# Side chain substitutions in a minibinder against pyridoxal phosphate homeostasis protein

The target is pyridoxal phosphate homeostasis protein from Cyanobacteriota.

Target sequence: MFSPSVYSEIIATLPPSVRLVAVTKTKAIADIEAAYGAGIRDFAESRIQEALPKIEALANYQDINWHFIGRLQSNKARKVVENFTYIHSVDNLAIAVKLDRIAEELNKFPQGLLQIKLLPDENKSGWTREELKLDLPQLELLKNLKICGLMTILPLGLSPGDRQLTFGELKNLATAINQQSSLSLTELSMGMSGDYPEAIAAGATMIRLGTILFGDRL

Starting binder sequence: MSAEELLRDIIERLRRIAEEVEDIYDFVLRVSGNPEKAMRMALIFARRRLRRFLAWVERELKKLQ

Structure prediction before any mutation:
């Protein structure tokens, strides 16, 4: 259930440059409406089948920005482009190309964040820095997928200092890309319940918070 | 994972790689008009994806020891 008091505590400490993205997987529509009433406009979903009924039911709230943060499956890409303003999980060139083609067919301009794997992690998706350097010239040619930033998820078990240093590497990468390409990356989507203070300190522009906001302990 | 489920996963991963490679070729050809560049990029991508697939296969083989 949405916690207005937890939300108020968090928002009081956020710099004006940081947006809170409320992660709503497994949450009821009423919880999303309560969060909207408190002022939240950015909501994230991970699975298209779960998201579609929520987006339809909440269509009257025309100022909601829907963020897709889940694994992008090729067969779900059209539904993601049709329904989401932000796509955080663009994790390889092939899916970026597919999203761009679909966006062109639909005459849409979704905002894409490139998912970056900063540390070795067999269980995480994303470009390594080396892979991104190779793909960057092709990413610059996309016309409808608007590449606006980078996203990362850190592995568990890092110290707070290592979290902040690693998040700082994402910011450094965005700066380097802006200096060396035609892309203009202004968004850093990093930080979740376990590490958002370190992400903010490192320059996050979006943090992704779920159970901390909704207090779902059944 | 059952043996049947693992086999399906192997096949699906390979099929996905094939689709991705074709999509990359088609994109680069369309935007550049250059079949040689399109093929070079498709081969670079294919090598990357196949290395990841092999790494996954090696991990699955270790689980069967």
């Amino acid at each position: 259930m949405f916690s207005p008091s937890v939300y108020s505590e968090i928002i009081a400490t956020l710099p004006p440059s940081v947006r809170l993205v409320a992660v709503t997987k497994t949450k009821a529509i009423a919880d999303i409406e309560a969060a909207y009433g408190a002022g939240i406009r950015d909501f994230a979903e991970s699975r298209i089948q779960e998201a579609l009924p929520k987006i339809e039911a909440l269509a009257n709230y025309q100022d909601i920005n829907w963020h897709f943060i889940g694994r992008l499956q090729s067969n779900k890409a059209r539904k993601v482009v049709e329904n989401f303003t932000y796509i955080h999980s663009v994790d390889n060139l092939a899916i970026a190309v597919k999203l761009d083609r679909i966006a062109e067919e639909l005459n849409k301009f979704p905002q894409g964040l490139l998912q970056i794997k900063l540390l070795p992690d067999e269980n995480k998706s994303g470009w390594t820095r080396e892979e991104l350097k190779l793909d960057l010239p092709q990413l610059e040619l996309l016309k409808n997928l608007k590449i606006c930033g980078l996203m990362t998820i850190l592995p568990l078990g890092l110290s707070p200092g290592d979290r902040q240093l690693t998040f700082g590497e994402l910011k450094n990468l965005a700066t380097a890309i802006n200096q060396q390409s035609s892309l203009s990356l202004t968004e850093l989507s990093m930080g979740m319940s376990g590490d958002y203070p370190e992400a903010i300190a490192a320059g996050a522009t979006m943090i992704r918070l779920g159970t901390i906001l909704f207090g779902d302990r059944l | 994972m059952s043996a049947e489920e693992l086999l399906r996963d192997i096949i699906e991963r390979l099929r996905r790689i094939a689709e991705e490679v074709e999509d990359i070729y088609d994109f680069v050809l369309r935007v550049s008009g250059n079949p040689e560049k399109a093929m070079r990029m498709a081969l670079i991508f294919a090598r990357r994806r196949l290395r990841r697939f092999l790494a996954w296969v090696e991990r699955e083989l270790k689980k069967l020891q």

All structures and binding outcomes here are computed predictions, and none has been checked by experiment.

## 1. Mutant R16P, F27I, R48K

When we put R16P, F27I and R48K into the binder, predicted affinity falls sharply. In the parent sequence, at this point the starting binder, Phe27 on helix 1 rests against target Val97, Leu141 and Leu142. Binder Arg48 on helix 2 lies against target Glu131 and forms a salt bridge with target Asp135, while binder Arg16 sits near a like charge, target Arg71.

The mutant cannot be placed reliably on the target. Proline may distort helix 1, isoleucine removes an aromatic ring, and lysine changes the geometry of a charge pair, but their effects cannot be separated. None is kept.

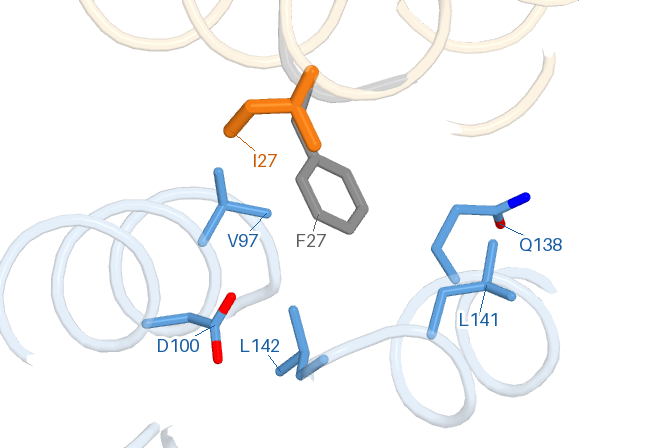
F27I, with the mutant laid onto the parent's pose, shows the old side chain in gray, the new one in orange, and target residues including Val97, Leu141 and Leu142 in blue. In every panel, a dashed line is a polar contact in that particular model; only those that persist from model to model count as bonds in the text.

## 2. Mutant R52K

With R52K, the modelled interaction with the target is essentially unaffected. Binder Arg52, on helix 2, forms a salt bridge with target Glu131, and lysine preserves it. Either positive side chain seems able to serve this carboxylate. The parent sequence keeps arginine.

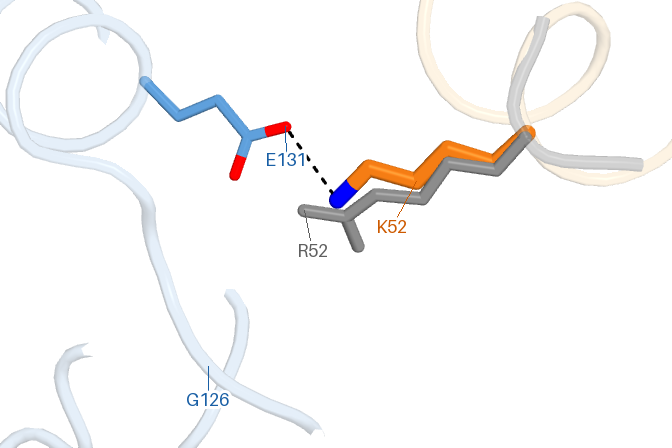
R52K is shown with target Gly126 and Glu131.

## 3. Mutant R16K, F27S, R52L

For R16K, F27S and R52L together, the predicted interface is far worse than that of the parent sequence. No dependable bound structure emerges, so we reason from the old contacts. Serine at binder position 27 is probably too small and polar to cover target Val97, Leu141 and Leu142. Leucine at 52 cannot form a salt bridge with target Glu131, and lysine at 16 retains the positive charge that lay near target Arg71. The loss belongs to the combination, which is discarded.

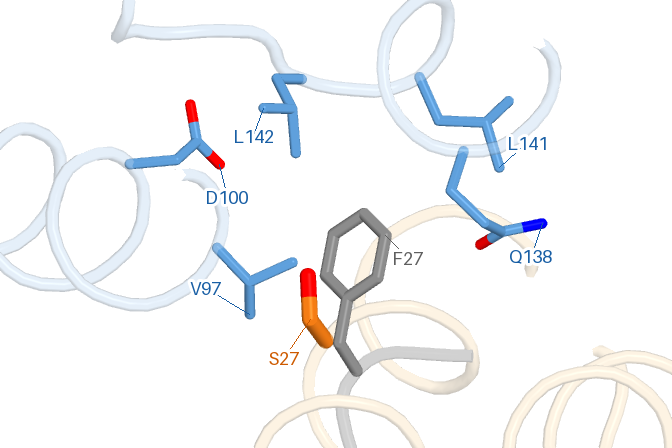
F27S is shown with target Val97, Gln138, Leu141 and Leu142.

## 4. Mutant M41W

For M41W, we expect stronger binding than for the parent sequence. Binder Met41, on helix 2, touches target Gln138. Tryptophan keeps that contact and also reaches target Leu93 and Asp135. Its broad indole ring plausibly fills space that the slender methionine leaves open and buries more nonpolar surface.

Elsewhere, binder Asp23 gains a salt bridge with target Lys98, so part of the benefit may be indirect. M41W enters the parent sequence.

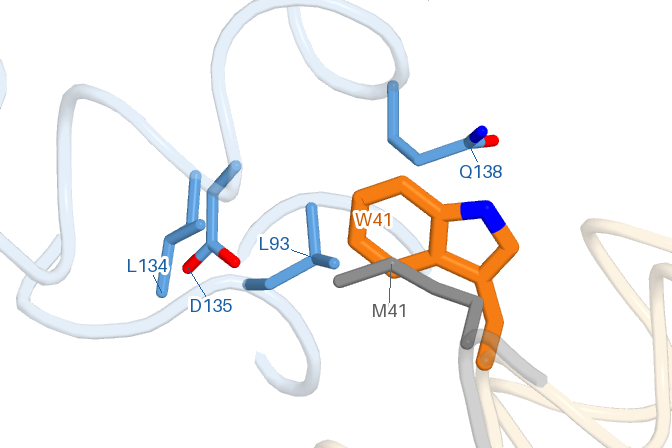
M41W is shown with target Leu93, Leu134, Asp135 and Gln138.

## 5. Mutant D9E

When we introduce D9E, predicted affinity holds. Neither aspartate nor glutamate at this position on binder helix 1 makes a lasting contact with the target. Adding a methylene group while keeping the charge therefore has little to act on. Asp9 stays in the parent sequence.

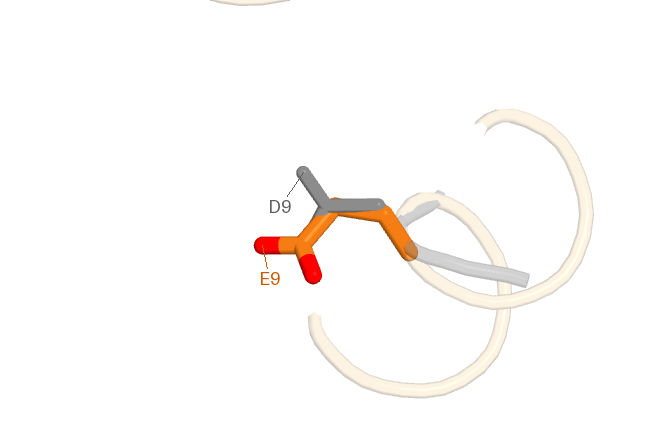
D9E is shown with no target residue near enough to be drawn.

## 6. Mutant D23F

With D23F, the interaction is predicted to be strongly disfavoured. Binder Asp23, on helix 1, pairs with target Lys98. Phenylalanine still lies against that lysine but offers it no negative charge. A new hydrogen bond from binder Arg16 to the backbone of target Leu72 does not make up the difference.

The likely lesson is that nonpolar contact is a poor replacement for this salt bridge. The parent sequence retains Asp23.

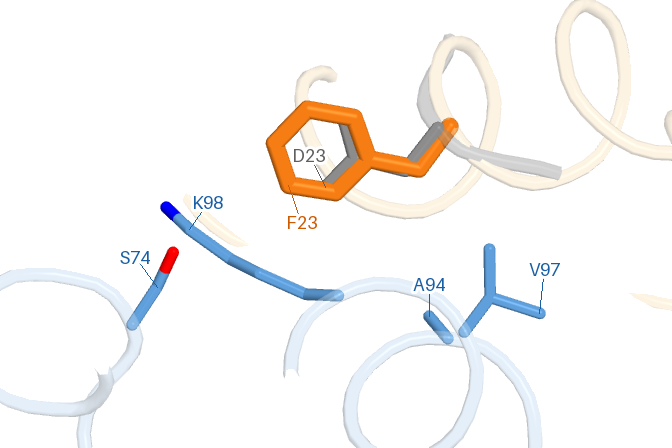
D23F is shown with target Ser74, Ala94, Val97 and Lys98.

## 7. Mutant F27Y

The computed interface for F27Y is worse than that of the parent sequence. Binder Phe27 now contacts target Val97, Gln138 and Leu142. Tyrosine keeps these partners and adds a hydrogen bond to the backbone of target Gln138.

The contacts alone do not explain the decline. One possibility is that stripping water from the hydroxyl costs more than the new bond returns. The substitution is dropped.

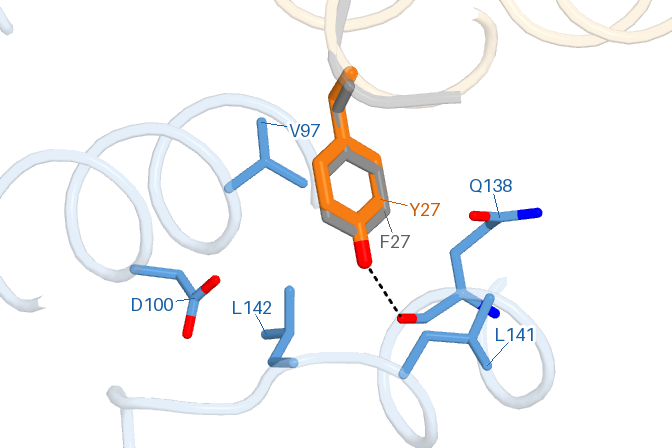
F27Y is shown with target Val97, Gln138, Leu141 and Leu142.

## 8. Mutant E20L

For E20L, we expect much weaker binding than for the parent sequence. Binder Glu20, on helix 1, sits against target Ala94. Leucine might seem a natural partner for alanine, yet the mutant has no well-defined position on the target.

That contact does not account for the result, although the nearby target Ser74 and Asn92 suggest surroundings that suit a polar tip. The parent sequence is unchanged.

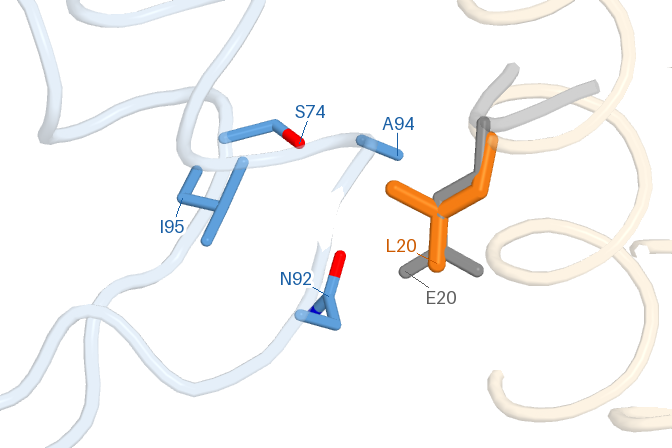
E20L is shown with target Ser74, Asn92, Ala94 and Ile95.

## 9. Mutant F27M

When we put F27M into the binder, predicted affinity drops steeply. The parent's ring lies on target Val97, Gln138 and Leu142, whereas the methionine mutant gives no trustworthy complex.

Because this substitution comes alone, it suggests that hydrophobicity is not enough at binder position 27. A flat, rigid ring probably covers this patch better than a flexible chain does. Phenylalanine stays.

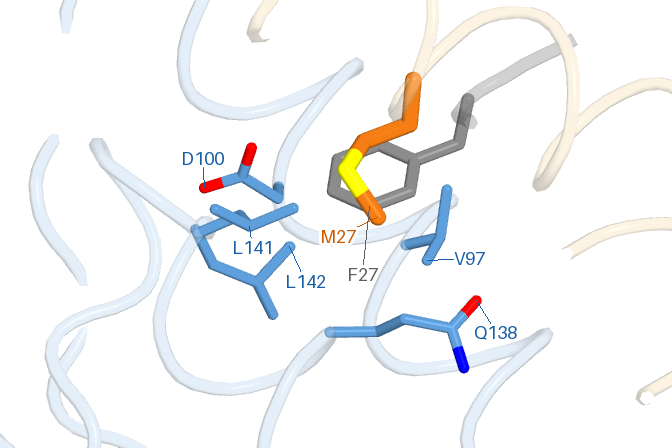
F27M is shown with target Val97, Gln138, Leu141 and Leu142.

## 10. Mutant R48S

With R48S, the modelled interaction is heavily disfavoured. Binder Arg48 does two jobs, lying against target Glu131 and pairing with target Asp135. The mutant's placement is uncertain, but a short, neutral serine can presumably do neither. This acidic stretch of the target appears to reward reach and positive charge, and the parent sequence keeps arginine.

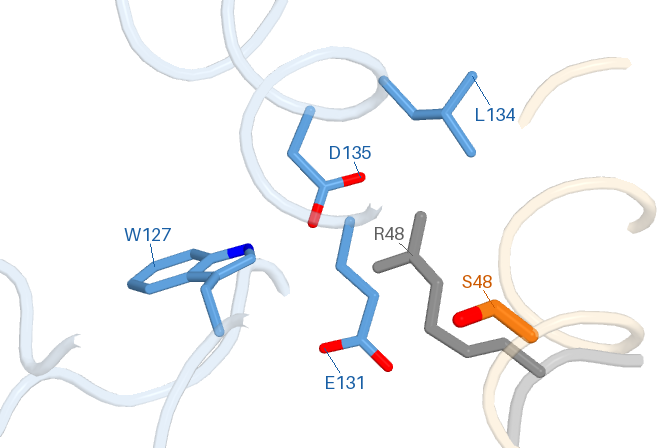
R48S is shown with target Trp127, Glu131, Leu134 and Asp135.

## 11. Mutant E20F, R30Y, W41S

For E20F, R30Y and W41S, the predicted interface is much poorer than that of the parent sequence. Before the change, binder Glu20 touches target Ala94, and binder Trp41 covers target Leu93, Asp135 and Gln138. Binder Arg30, on helix 1, forms a salt bridge with target Glu104 while resting against the like-charged target Arg101.

The new contacts cannot be assigned with confidence. Added bulk at 20, lost charge at 30 and a missing ring at 41 could each contribute. All three are set aside.

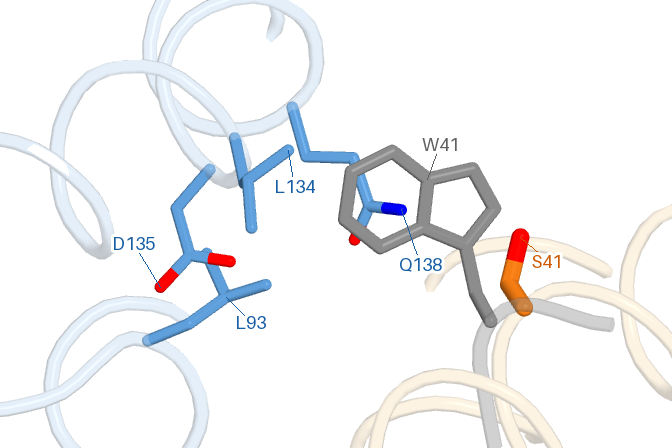
W41S is shown with target Leu93, Leu134, Asp135 and Gln138.

## 12. Mutant I24V

For I24V, we expect tighter binding than for the parent sequence. Binder Ile24, on helix 1, meets target Leu93 and Ala94, and valine keeps both contacts despite having one carbon fewer.

The gains appear elsewhere: binder Val28 now reaches target Gln138, and binder Phe45 reaches target Asn92 and Leu93. The smaller side chain may let both helices settle closer to the target. I24V joins M41W in the parent sequence.

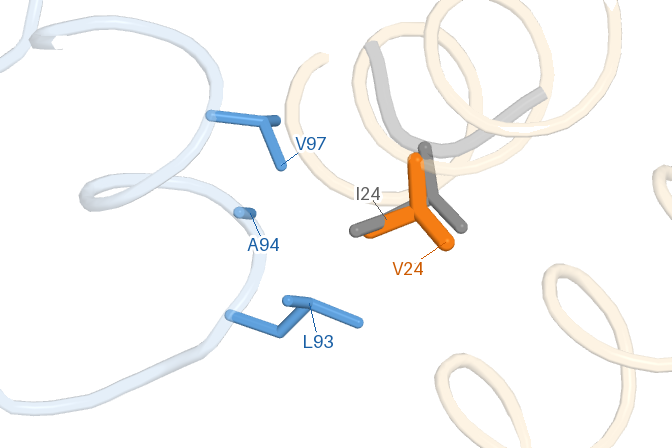
I24V is shown with target Leu93, Ala94 and Val97.

## 13. Mutant V24L

When we introduce V24L, computed affinity falls a long way. Leucine at binder position 24 touches target Leu93 but loses target Ala94. Binder Phe27 also parts from target Leu141, and binder Phe45 from target Leu93.

Leucine is the same size as the isoleucine that was tolerated here, so shape probably matters as well as volume. Valine and isoleucine both branch next to the backbone, whereas leucine carries its bulk farther out. The parent sequence keeps Val24.

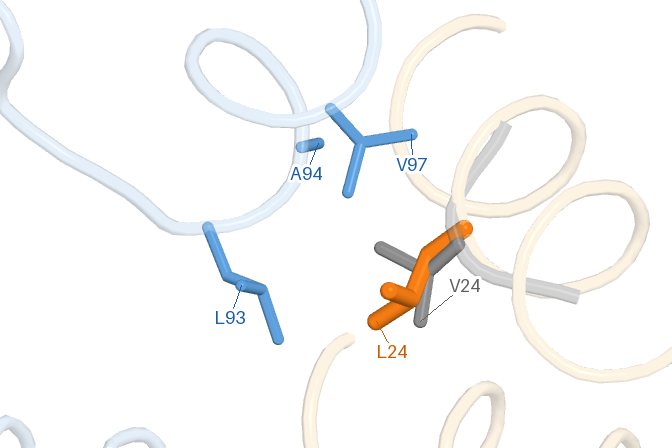
V24L is shown with target Leu93, Ala94 and Val97.

## 14. Mutant R16E, E20Q, R49E

With R16E, E20Q and R49E, the interaction is predicted to be more favourable. Binder Arg16 has no persistent target contact in the parent sequence. Glutamate there lies against target Gln73 and Ser74 and hydrogen bonds to both the backbone and side chain of that serine. Binder Gln20 keeps the contact with target Ala94 and adds a hydrogen bond to target Asn92, a good match for an amide that can donate or accept.

On helix 2, binder Arg49 has no steady partner, and its glutamate replacement only grazes target Asn92. Contacts are lost between binder Phe27 and target Leu141, and between binder Phe45 and target Leu93. The new hydrogen bonds plausibly outweigh these losses, although no single substitution can take the credit. All three are carried forward.

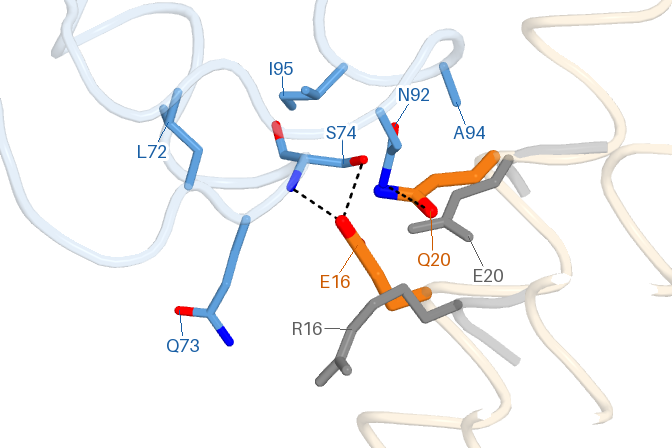
E20Q and R16E are shown with target residues including Gln73, Ser74, Asn92 and Ala94.

## 15. Mutant E19R

The modelled interface for E19R is about equal to that of the parent sequence. Binder Glu19, on helix 1, contacts target Ser74 and forms a salt bridge with target Lys98. Arginine loses the bridge and only brushes the serine.

These contacts would suggest a penalty, so they do not explain the outcome. Perhaps binder Asp23 already satisfies the lysine. The parent sequence retains Glu19.

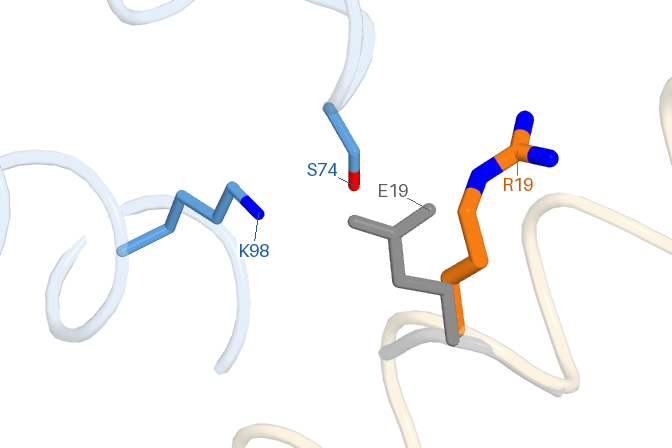
E19R is shown with target Ser74 and Lys98.

## 16. Mutant R59K

For R59K, we expect binding on par with that of the parent sequence. Binder Arg59, near the end of helix 2, rests on target Glu122 and forms a salt bridge with it. Lysine makes only glancing contact with target Glu122 and Asn123. A charge pair on a loop at the rim may be too exposed to water to contribute much. Arginine stays.

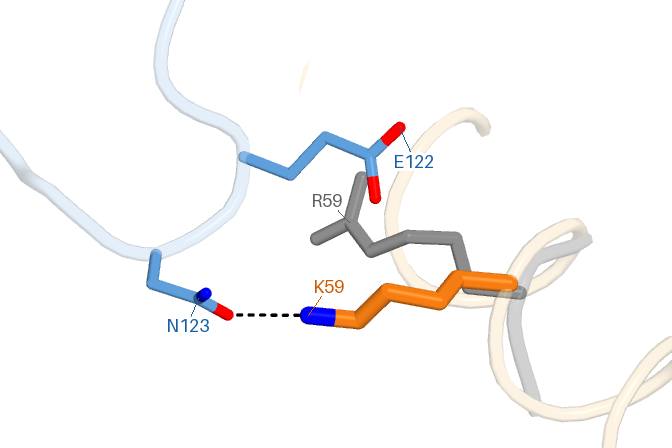
R59K is shown with target Glu122 and Asn123.

## The resulting design and what the target wants

The best design overall is mutant 14, which carries R16E, E20Q, I24V, M41W and R49E relative to the start. Its interface is modelled with confidence, and it is predicted to bind far better than the starting binder.

Final binder sequence: MSAEELLRDIIERLREIAEQVEDVYDFVLRVSGNPEKAMRWALIFARRELRRFLAWVERELKKLQ

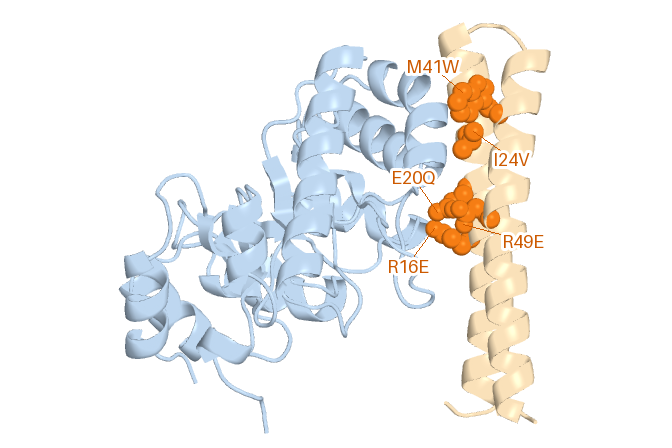
The final complex is shown with the target in pale blue, the binder in pale orange, and the side chains that differ from the start as orange spheres.

The predictions favour a closely fitted nonpolar centre. On the binder, this means a small valine at 24 against target Leu93 and Ala94, phenylalanine at 27 against target Val97 and Leu142, and a broad tryptophan at 41 across target Leu93, Leu134, Asp135 and Gln138. Binder Val31 and Phe45 extend this surface, although neither is varied here.

Around that centre, they favour complementary charges, with binder Asp23 facing target Lys98 and binder Arg48 facing target Glu131 and Asp135. They also favour binder Glu16, Gln20 and Glu49 as a set, in which the first two hydrogen bond to target Ser74 and Asn92, respectively. Binder positions 9, 19, 52 and 59 each tolerate the one substitution tested there in isolation.

The predictions argue against leucine at binder position 20 or 24, trading the charge at 23 for a ring, shortening 48 to serine, and replacing the phenylalanine at 27, even with tyrosine or methionine.